# Designing a nanobody against a DUF3368 domain-containing protein

The target is a DUF3368 domain-containing protein from an uncultured Methanobrevibacter species.

Target sequence: MKLMDTSSLILFFEHIPEYEFIITFSETGEIMVITPQVEEEYYIKSDPSKFNENYNLEKIINNEIIIKKDSKINSLFENRYFFLGKGEKSIMSLALKYKEQSLDYYCVLDDKDARKIAFKLGLNVKGSIGLLLILKEKGLIEKPKELIEKIRQSEFRISDKILEEFNA

Starting nanobody, numbered sequentially: QVQLQESGGGLVQAGGSLRLSCAASGSTISGDILDWDRQAPGKQRELVATILTDGSTKYADSVKGRFTISRDNAKNTVYLQMNSLKPEDTAVYYCNALILPGYTTVLDYWGQGTQVTVSS

This is the structural model for those sequences.
């Protein structure tokens, strides 16, 4: 399971919407999950003028391509990690539950502080571009250099290591 | 490896001030998450203040407006300025650094702690 953060939704629906990668990723058999807190945060931060009528979060949830799951916020995020965003707290709380149950999961996190804390808690972590690497390795990205250049021109940050792996 | 050493604790009267220092050795701590925690007798350890990777600061509600976290990168040191101290601030204060060295592994370092006692 991939526990999706707001930054991933903005990347896929606003920065690179024409590729419809959420649908492609679902067709590979990957299970994508969001929390109600991530959904709320996405609509606060998103630009409605960039919404595609046929490819948007509402349609993706209604077609069960992304599964919405709620979870009780772990007390760690009320006490020690209170400064994290609501979406990040909800994802990591759900991940802690899945870890306790020995389920396969990844937190998809791009914020540096959130990633550090997730690693400290022993959670499995990927970045949003790491999801695109999965698709590239399956041969599901036609022009990967054009894709990465479009992402670079957006507000989305890419590490040099990920760029190097993507262009290999 | 990183070692953290707290100093500046002691006995102070209510309304007084103290400045805690946390000196790091073995590696620079700039760009990491840096925290001050405290633990009172019979209570759980709680976060007091943090510096995030972007340099922004966050505080527990119980200390907002009274405590200030800062760092001096040239001295590889983190500070906690504690003003308007109250008896309920009595605790052992711990420094913490959370470092991600470019891998998927995180390094979590704790100091040994310094006692702060606030008398009424």
């Amino acid at each position: 399971m991939k526990l999706m953060d707001t930054s991933s939704l903005i990347l896929f629906f606003e920065h690179i919407p024409e590729y419809e990668f959420i649908i492609t990723f679902s067709e590979t058999g990957e299970i994508m999950v969001i929390t109600p807190q991530v959904e709320e945060e996405y609509y606060i931060k998103s630009d409605p003028s960039k919404f595609n009528e046929n490819y948007n979060l509402e349609k993706i949830i209604n077609n069960e391509i992304i599964i919405k799951k709620d979870s009780k916020i772990n007390s760690l995020f009320e006490n020690r990690y209170f400064f994290l965003g609501k979406g990040e707290k909800s994802i990591m709380s759900l991940a802690l539950k899945y870890k306790e149950q020995s389920l396969d999961y990844y937190c998809v996190l791009d914020d540096k502080d959130a990633r550090k804390i997730a690693f400290k808690l022993g959670l499995n972590v990927k970045g949003s571009i790491g999801l695109l690497l999965i698709l590239k390795e399956k041969g599901l990205i036609e022009k990967p250099k054009e894709l990465i250049e479009k992402i670079r021109q957006s507000e989305f940050r890419i590490s040099d290591k990920i760029l190097e792996e993507f262009n290999a | 490896q990183v070692q953290l050493q707290e100093s500046g604790g002691g006995l102070v009267q209510a309304g007084g001030s103290l400045r805690l220092s946390c000196a790091a050795s073995g590696s620079t701590i700039s760009g990491d998450i840096l925290d001050w925690d405290r633990q009172a007798p019979g209570k759980q350890r709680e976060l007091v203040a943090t510096i995030l990777t972007d340099g922004s600061t966050k505080y527990a509600d119980s200390v907002k407006g009274r405590f200030t976290i800062s760092r001096d990168n040239a001295k590889n040191t983190v500070y906690l300025q504690m003003n308007s101290l109250k008896p309920e601030d009595t605790a052992v204060y711990y420094c913490n650094a959370l470092i991600l060295p470019g891998y998927t592994t995180v390094l979590d370092y704790w100091g040994q702690g310094t006692q702060v006692t606030v008398s009424s």

All structures and binding changes here are computed predictions, with no measurement to confirm them.

## 1. L98P

Is the L98P mutant worth pursuing for binding?

Prediction: No, it should bind worse than the starting design, our first reference. Binder Leu98, in CDR3, rests against target Lys116, Ile117 and Lys120. The mutant cannot be placed reliably on the target, so any explanation is inferred: proline shortens the side chain and constrains the backbone.

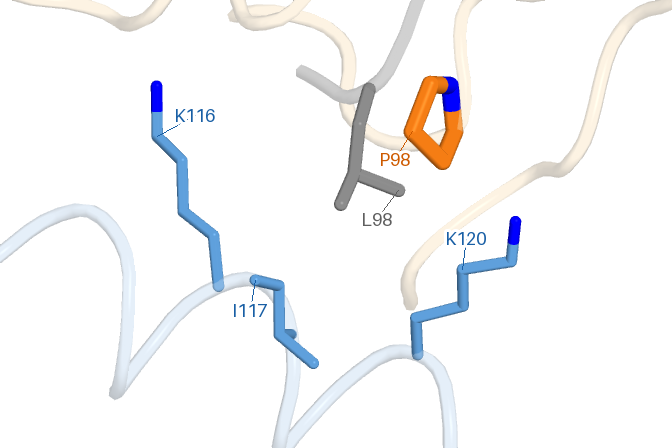
L98P beside target Lys116, Ile117 and Lys120, with the old side chain gray, the new one orange and target residues blue. Only one of the repeated predictions is pictured each time, with dashes for its possible hydrogen bonds; only those that persist from model to model count as bonds in the text.

## 2. L98D

Is L98D an upgrade over the reference?

Prediction: No, it is an expected downgrade, with no dependable binding geometry. The target's Lys116 and Lys120 might seem to invite an acid, but lysine also has a long hydrocarbon stem. Leucine probably suits those stems and target Ile117 better than a charged group does.

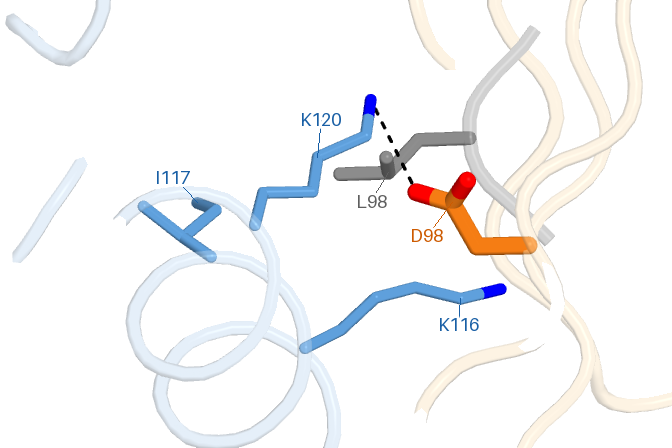
L98D with target Lys116, Ile117 and Lys120.

## 3. D32L

If the budget covers only mutants that improve binding, does D32L qualify?

Prediction: It doesn't; computed binding goes down. Binder Asp32, in CDR1, forms a salt bridge with target Lys116, which leucine cannot do. That loss may matter in this design, though the mutant's placement is too uncertain to confirm it.

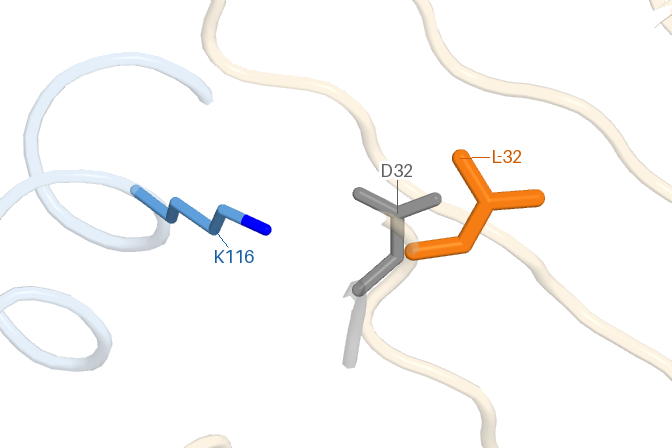
D32L overlaid on the reference pose, with target Lys116.

## 4. I33W

How should I33W rank against the reference?

Prediction: Below it. Binder Ile33, in CDR1, nestles against target Asp113, Lys116 and Ile117. No trustworthy arrangement emerges for the mutant, perhaps because tryptophan's double ring is too bulky for this space.

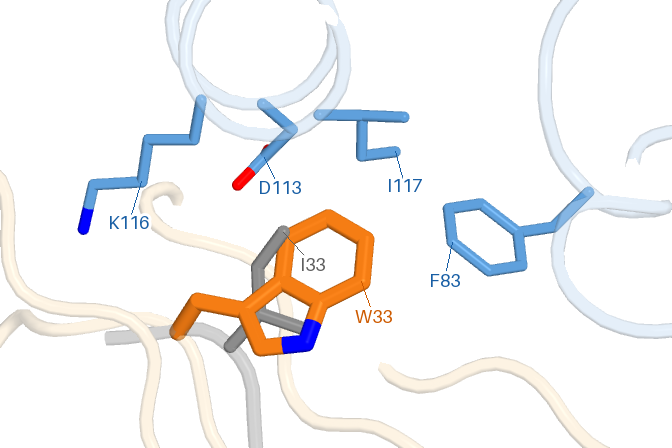
I33W among target Phe83, Asp113, Lys116 and Ile117.

## 5. D108S

What is the binding consequence of D108S?

Prediction: Decline. Binder Asp108, in CDR3, lies against target Lys120 and forms a salt bridge with it. The mutant's contacts are unresolved, but a small, neutral serine cannot keep that charge pairing, which plausibly explains the drop.

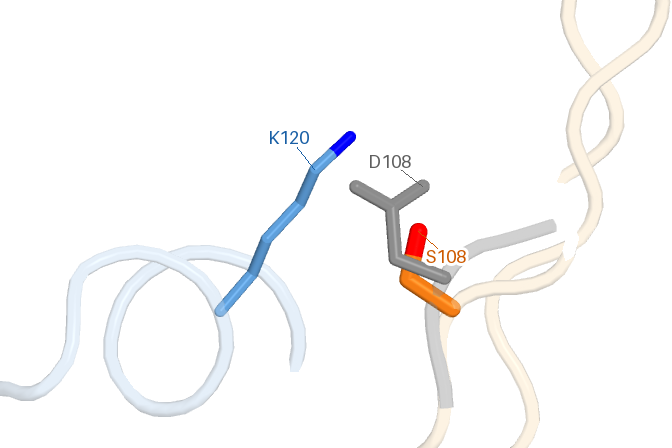
D108S next to target Lys120.

## 6. T50E

What happens to binding when the nanobody carries T50E?

Prediction: It probably deteriorates. Binder Thr50, in CDR2, touches target Phe83, whereas the mutant has no well-defined position. A long, charged glutamate is likely a poor neighbour for that nonpolar ring.

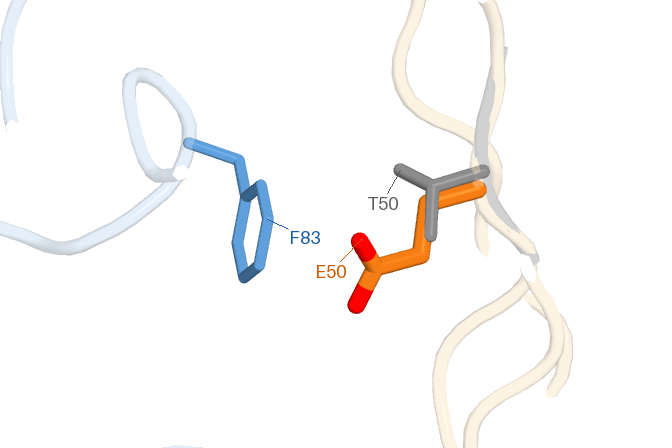
T50E next to target Phe83.

## 7. T50S

Is T50S worth pursuing?

Prediction: No, modelled binding is weaker and the complex uncertain. Serine keeps threonine's hydroxyl but lacks its methyl group. Together with T50E, this suggests that target Phe83 favors a compact neighbour with some nonpolar surface.

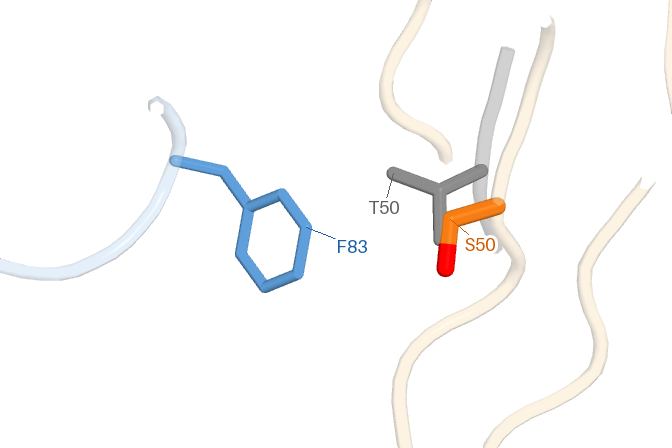
T50S beside target Phe83.

## 8. L100I

Is L100I an upgrade over the reference?

Prediction: No, it is a downgrade. Binder Leu100, in CDR3, leans on target Lys116 and Phe119. Isoleucine is similarly hydrophobic but branches nearer the backbone, so shape may be the issue, although there is no reliable structure to check.

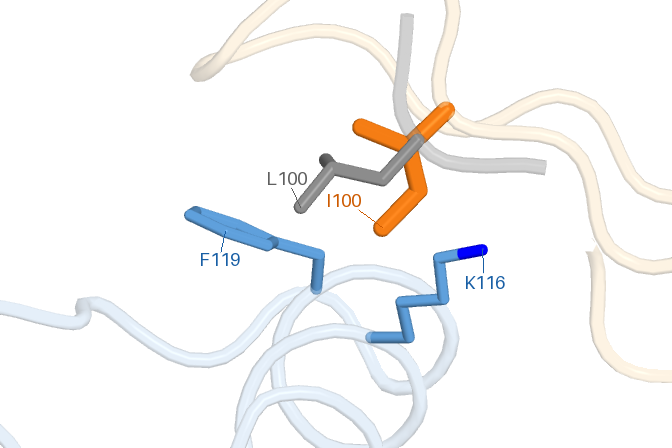
L100I with target Lys116 and Phe119.

## 9. L98Y

Does L98Y qualify for a budget reserved for better binders?

Prediction: It doesn't; expected binding falls, and the starting design remains the reference. Where the mutant sits is unclear. Tyrosine's large, rigid ring may not fit where leucine meets target Lys116, Ile117 and Lys120.

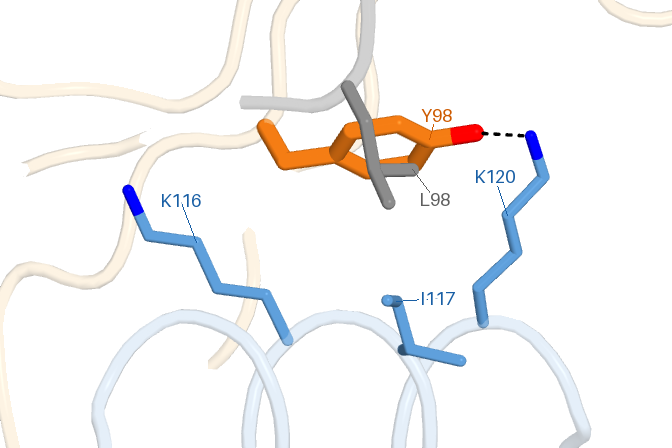
L98Y with target Lys116, Ile117 and Lys120.

## 10. I33L

Where does I33L rank relative to the reference?

Prediction: Above it, so the substitution is carried forward. Binder Ile33 contacts target Asp113, Lys116 and Ile117, while Leu33 contacts target Phe83 and Ile117. Moving the branch outward may improve the nonpolar fit without adding the bulk of tryptophan.

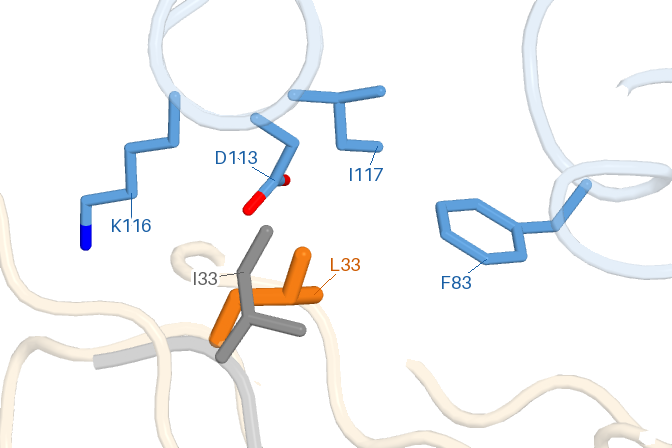
I33L among target Phe83, Asp113, Lys116 and Ile117.

## 11. K58W

Which word describes the binding consequence of K58W?

Prediction: Decline, and a large one against the I33L reference. Binder Lys58, in CDR2, lies along target Phe83, probably using its flexible stem. Tryptophan could in principle stack on phenylalanine, but the mutant finds no convincing placement, suggesting that its ring is hard to accommodate.

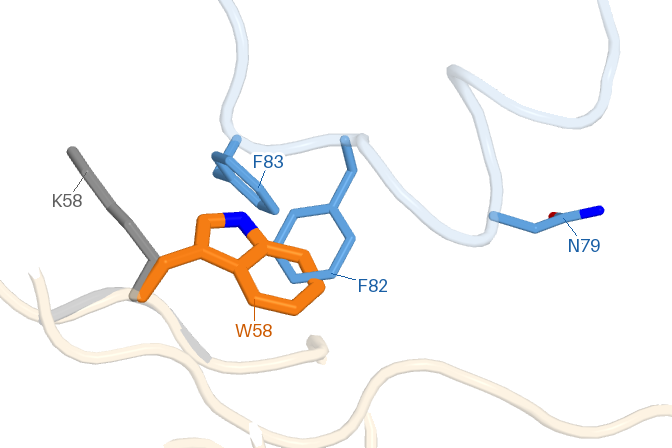
K58W overlaid on the reference pose, with target Asn79, Phe82 and Phe83.

## 12. Y103D

What happens to binding with Y103D?

Prediction: It probably improves, and Y103D joins I33L in the reference. Binder Tyr103, in CDR3, rests against target Lys161, whereas Asp103 only grazes target Arg115, Phe119 and Ser159. Such light contacts do not explain the gain alone. Attraction between the acid and this positively charged surface may contribute.

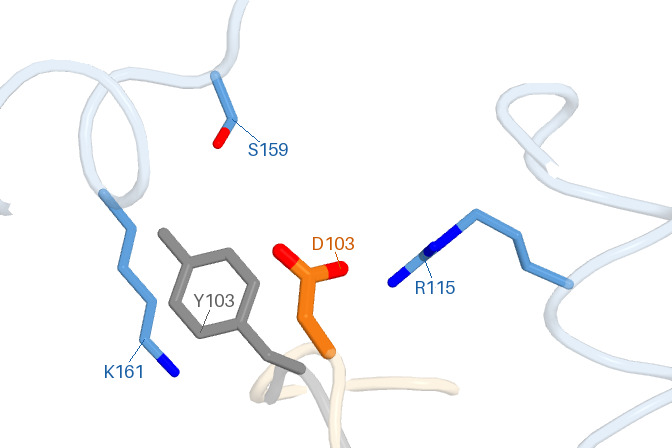
Y103D with target Arg115, Ser159 and Lys161.

## 13. L33I

Is the reversion L33I worth pursuing?

Prediction: No, it is expected to bind worse, so Leu33 stays. In this reference, binder Leu33 contacts target Ile117; isoleucine also reaches target Asp113 and Lys116. Elsewhere, binder Leu98 gains a backbone hydrogen bond to target Lys116, while binder Thr53 loses contact with target Lys112. Leucine is thus favored with or without Y103D, even though isoleucine touches more of the target.

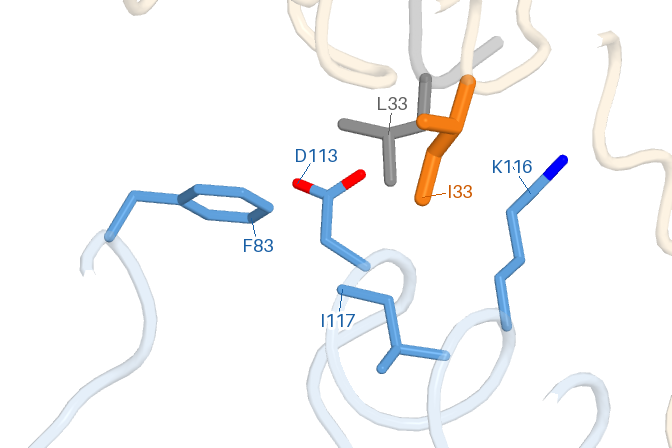
L33I among target Phe83, Asp113, Lys116 and Ile117.

## 14. L98T

Is L98T an upgrade over the reference?

Prediction: No, it is a sideways move and is not kept. Threonine gives up leucine's contact with target Ile117, but still touches target Lys116 and Lys120, adding a backbone hydrogen bond to the former and a hydrogen bond to the latter. Binder Asn96 also gains a hydrogen bond to target Lys120, and binder Asp103 a backbone one to target Arg115. These polar gains may offset the lost packing.

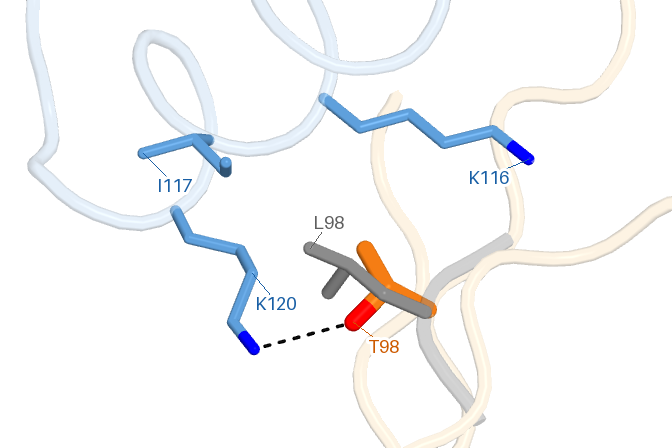
L98T with target Lys116, Ile117 and Lys120.

## 15. D32L

With I33L and Y103D in place, does D32L qualify for a budget limited to improvements?

Prediction: It doesn't; computed binding is about flat, and the reference stands. Leucine only brushes target Lys116, losing the salt bridge, but binder Asp103 gains one with target Arg115. That possible compensation is unavailable in mutant 3, which may be why the same substitution fares differently.

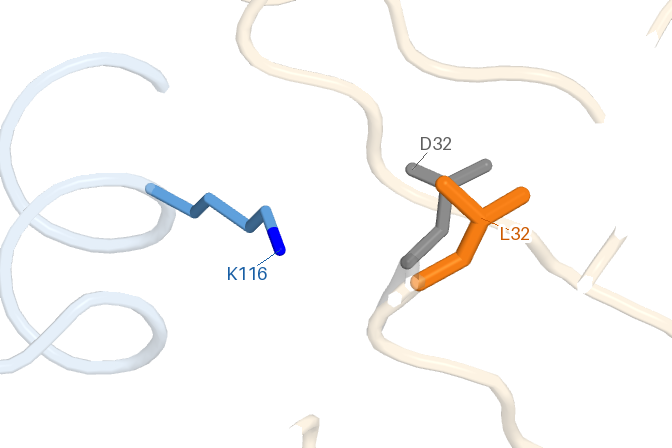
D32L next to target Lys116.

## 16. I99G

How should I99G rank against the reference?

Prediction: Above it, and the substitution is kept. Binder Ile99, in CDR3, has no consistent contact with the target, and glycine only skims target Lys116. The gains appear elsewhere: binder Leu33 meets target Asp113, binder Leu100 meets target Arg115, and binder Asp103 forms a salt bridge with that arginine. Glycine's small size and flexibility may let the loop settle more favorably.

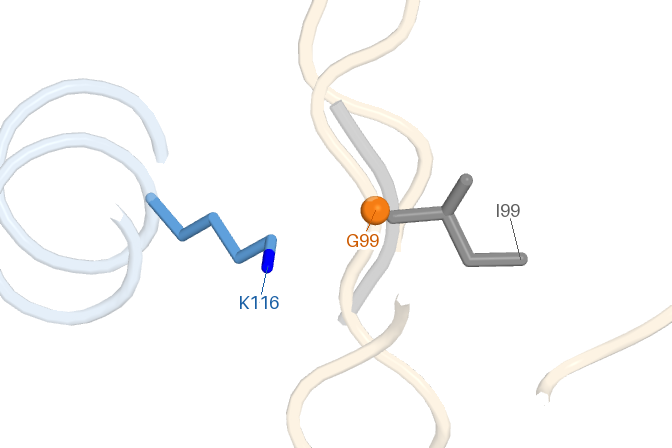
I99G next to target Lys116.

## 17. L98G

What does L98G do to binding?

Prediction: Decline, by a wide margin, so Leu98 stays. Glycine removes the side chain that meets target Lys116, Ile117 and Lys120, and no credible complex emerges. Unlike at position 99, it sacrifices direct packing, probably with nothing like threonine's hydrogen bonds to compensate.

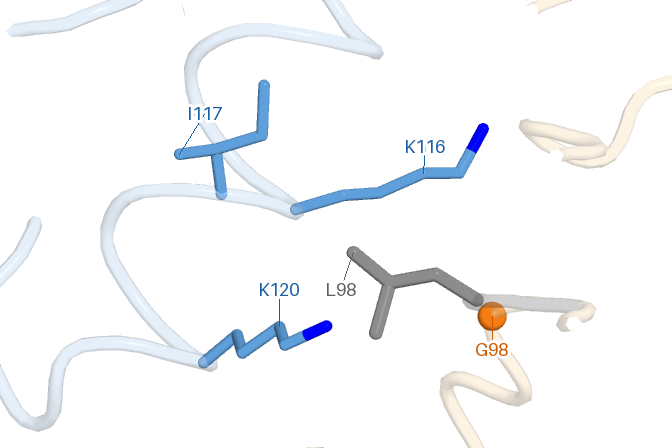
L98G overlaid on the reference pose, with target Lys116, Ile117 and Lys120.

## The final design

The best design carries I33L, I99G and Y103D. It is predicted to bind far better than the start, with a confidently modelled interface.

Final sequence: QVQLQESGGGLVQAGGSLRLSCAASGSTISGDLLDWDRQAPGKQRELVATILTDGSTKYADSVKGRFTISRDNAKNTVYLQMNSLKPEDTAVYYCNALGLPGDTTVLDYWGQGTQVTVSS

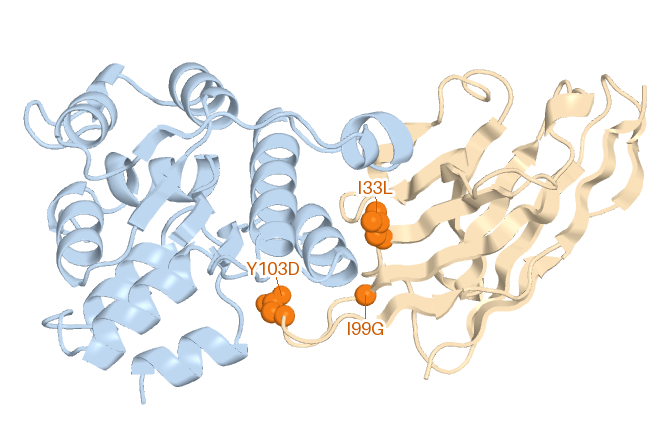
The final complex, with the target pale blue, the binder pale orange and side chains that differ from the start as orange spheres.

## What this target wants from a binder

The predictions favor aliphatic side chains against the target helix spanning Asp113 to Lys120: binder Leu33, Leu98 and Leu100, alongside the untested Val106. Shape matters, since isoleucine does worse at 33 and 100, while threonine is tolerated at 98. Around target Phe83, binder Thr50 and Lys58 are preferred to the alternatives tried.

They also favor acids at binder positions 103 and 108, paired with target Arg115 and Lys120, and glycine at 99. Binder Asp32 matters only in some backgrounds; in the final model, target Lys116 makes a backbone hydrogen bond with binder Gly31 instead of that salt bridge.

Other modelled contacts persist but are untested. Binder Asp35 and Asp37 form salt bridges with target Arg80, binder Leu47 and Leu52 help cover target Phe83, and binder Thr53 hydrogen-bonds to target Asp113.

In the binder, the predictions argue against large rings at 33, 58 and 98, against proline, aspartate or glycine at 98, against glutamate or serine at 50, and against trading the acid at 108 for serine.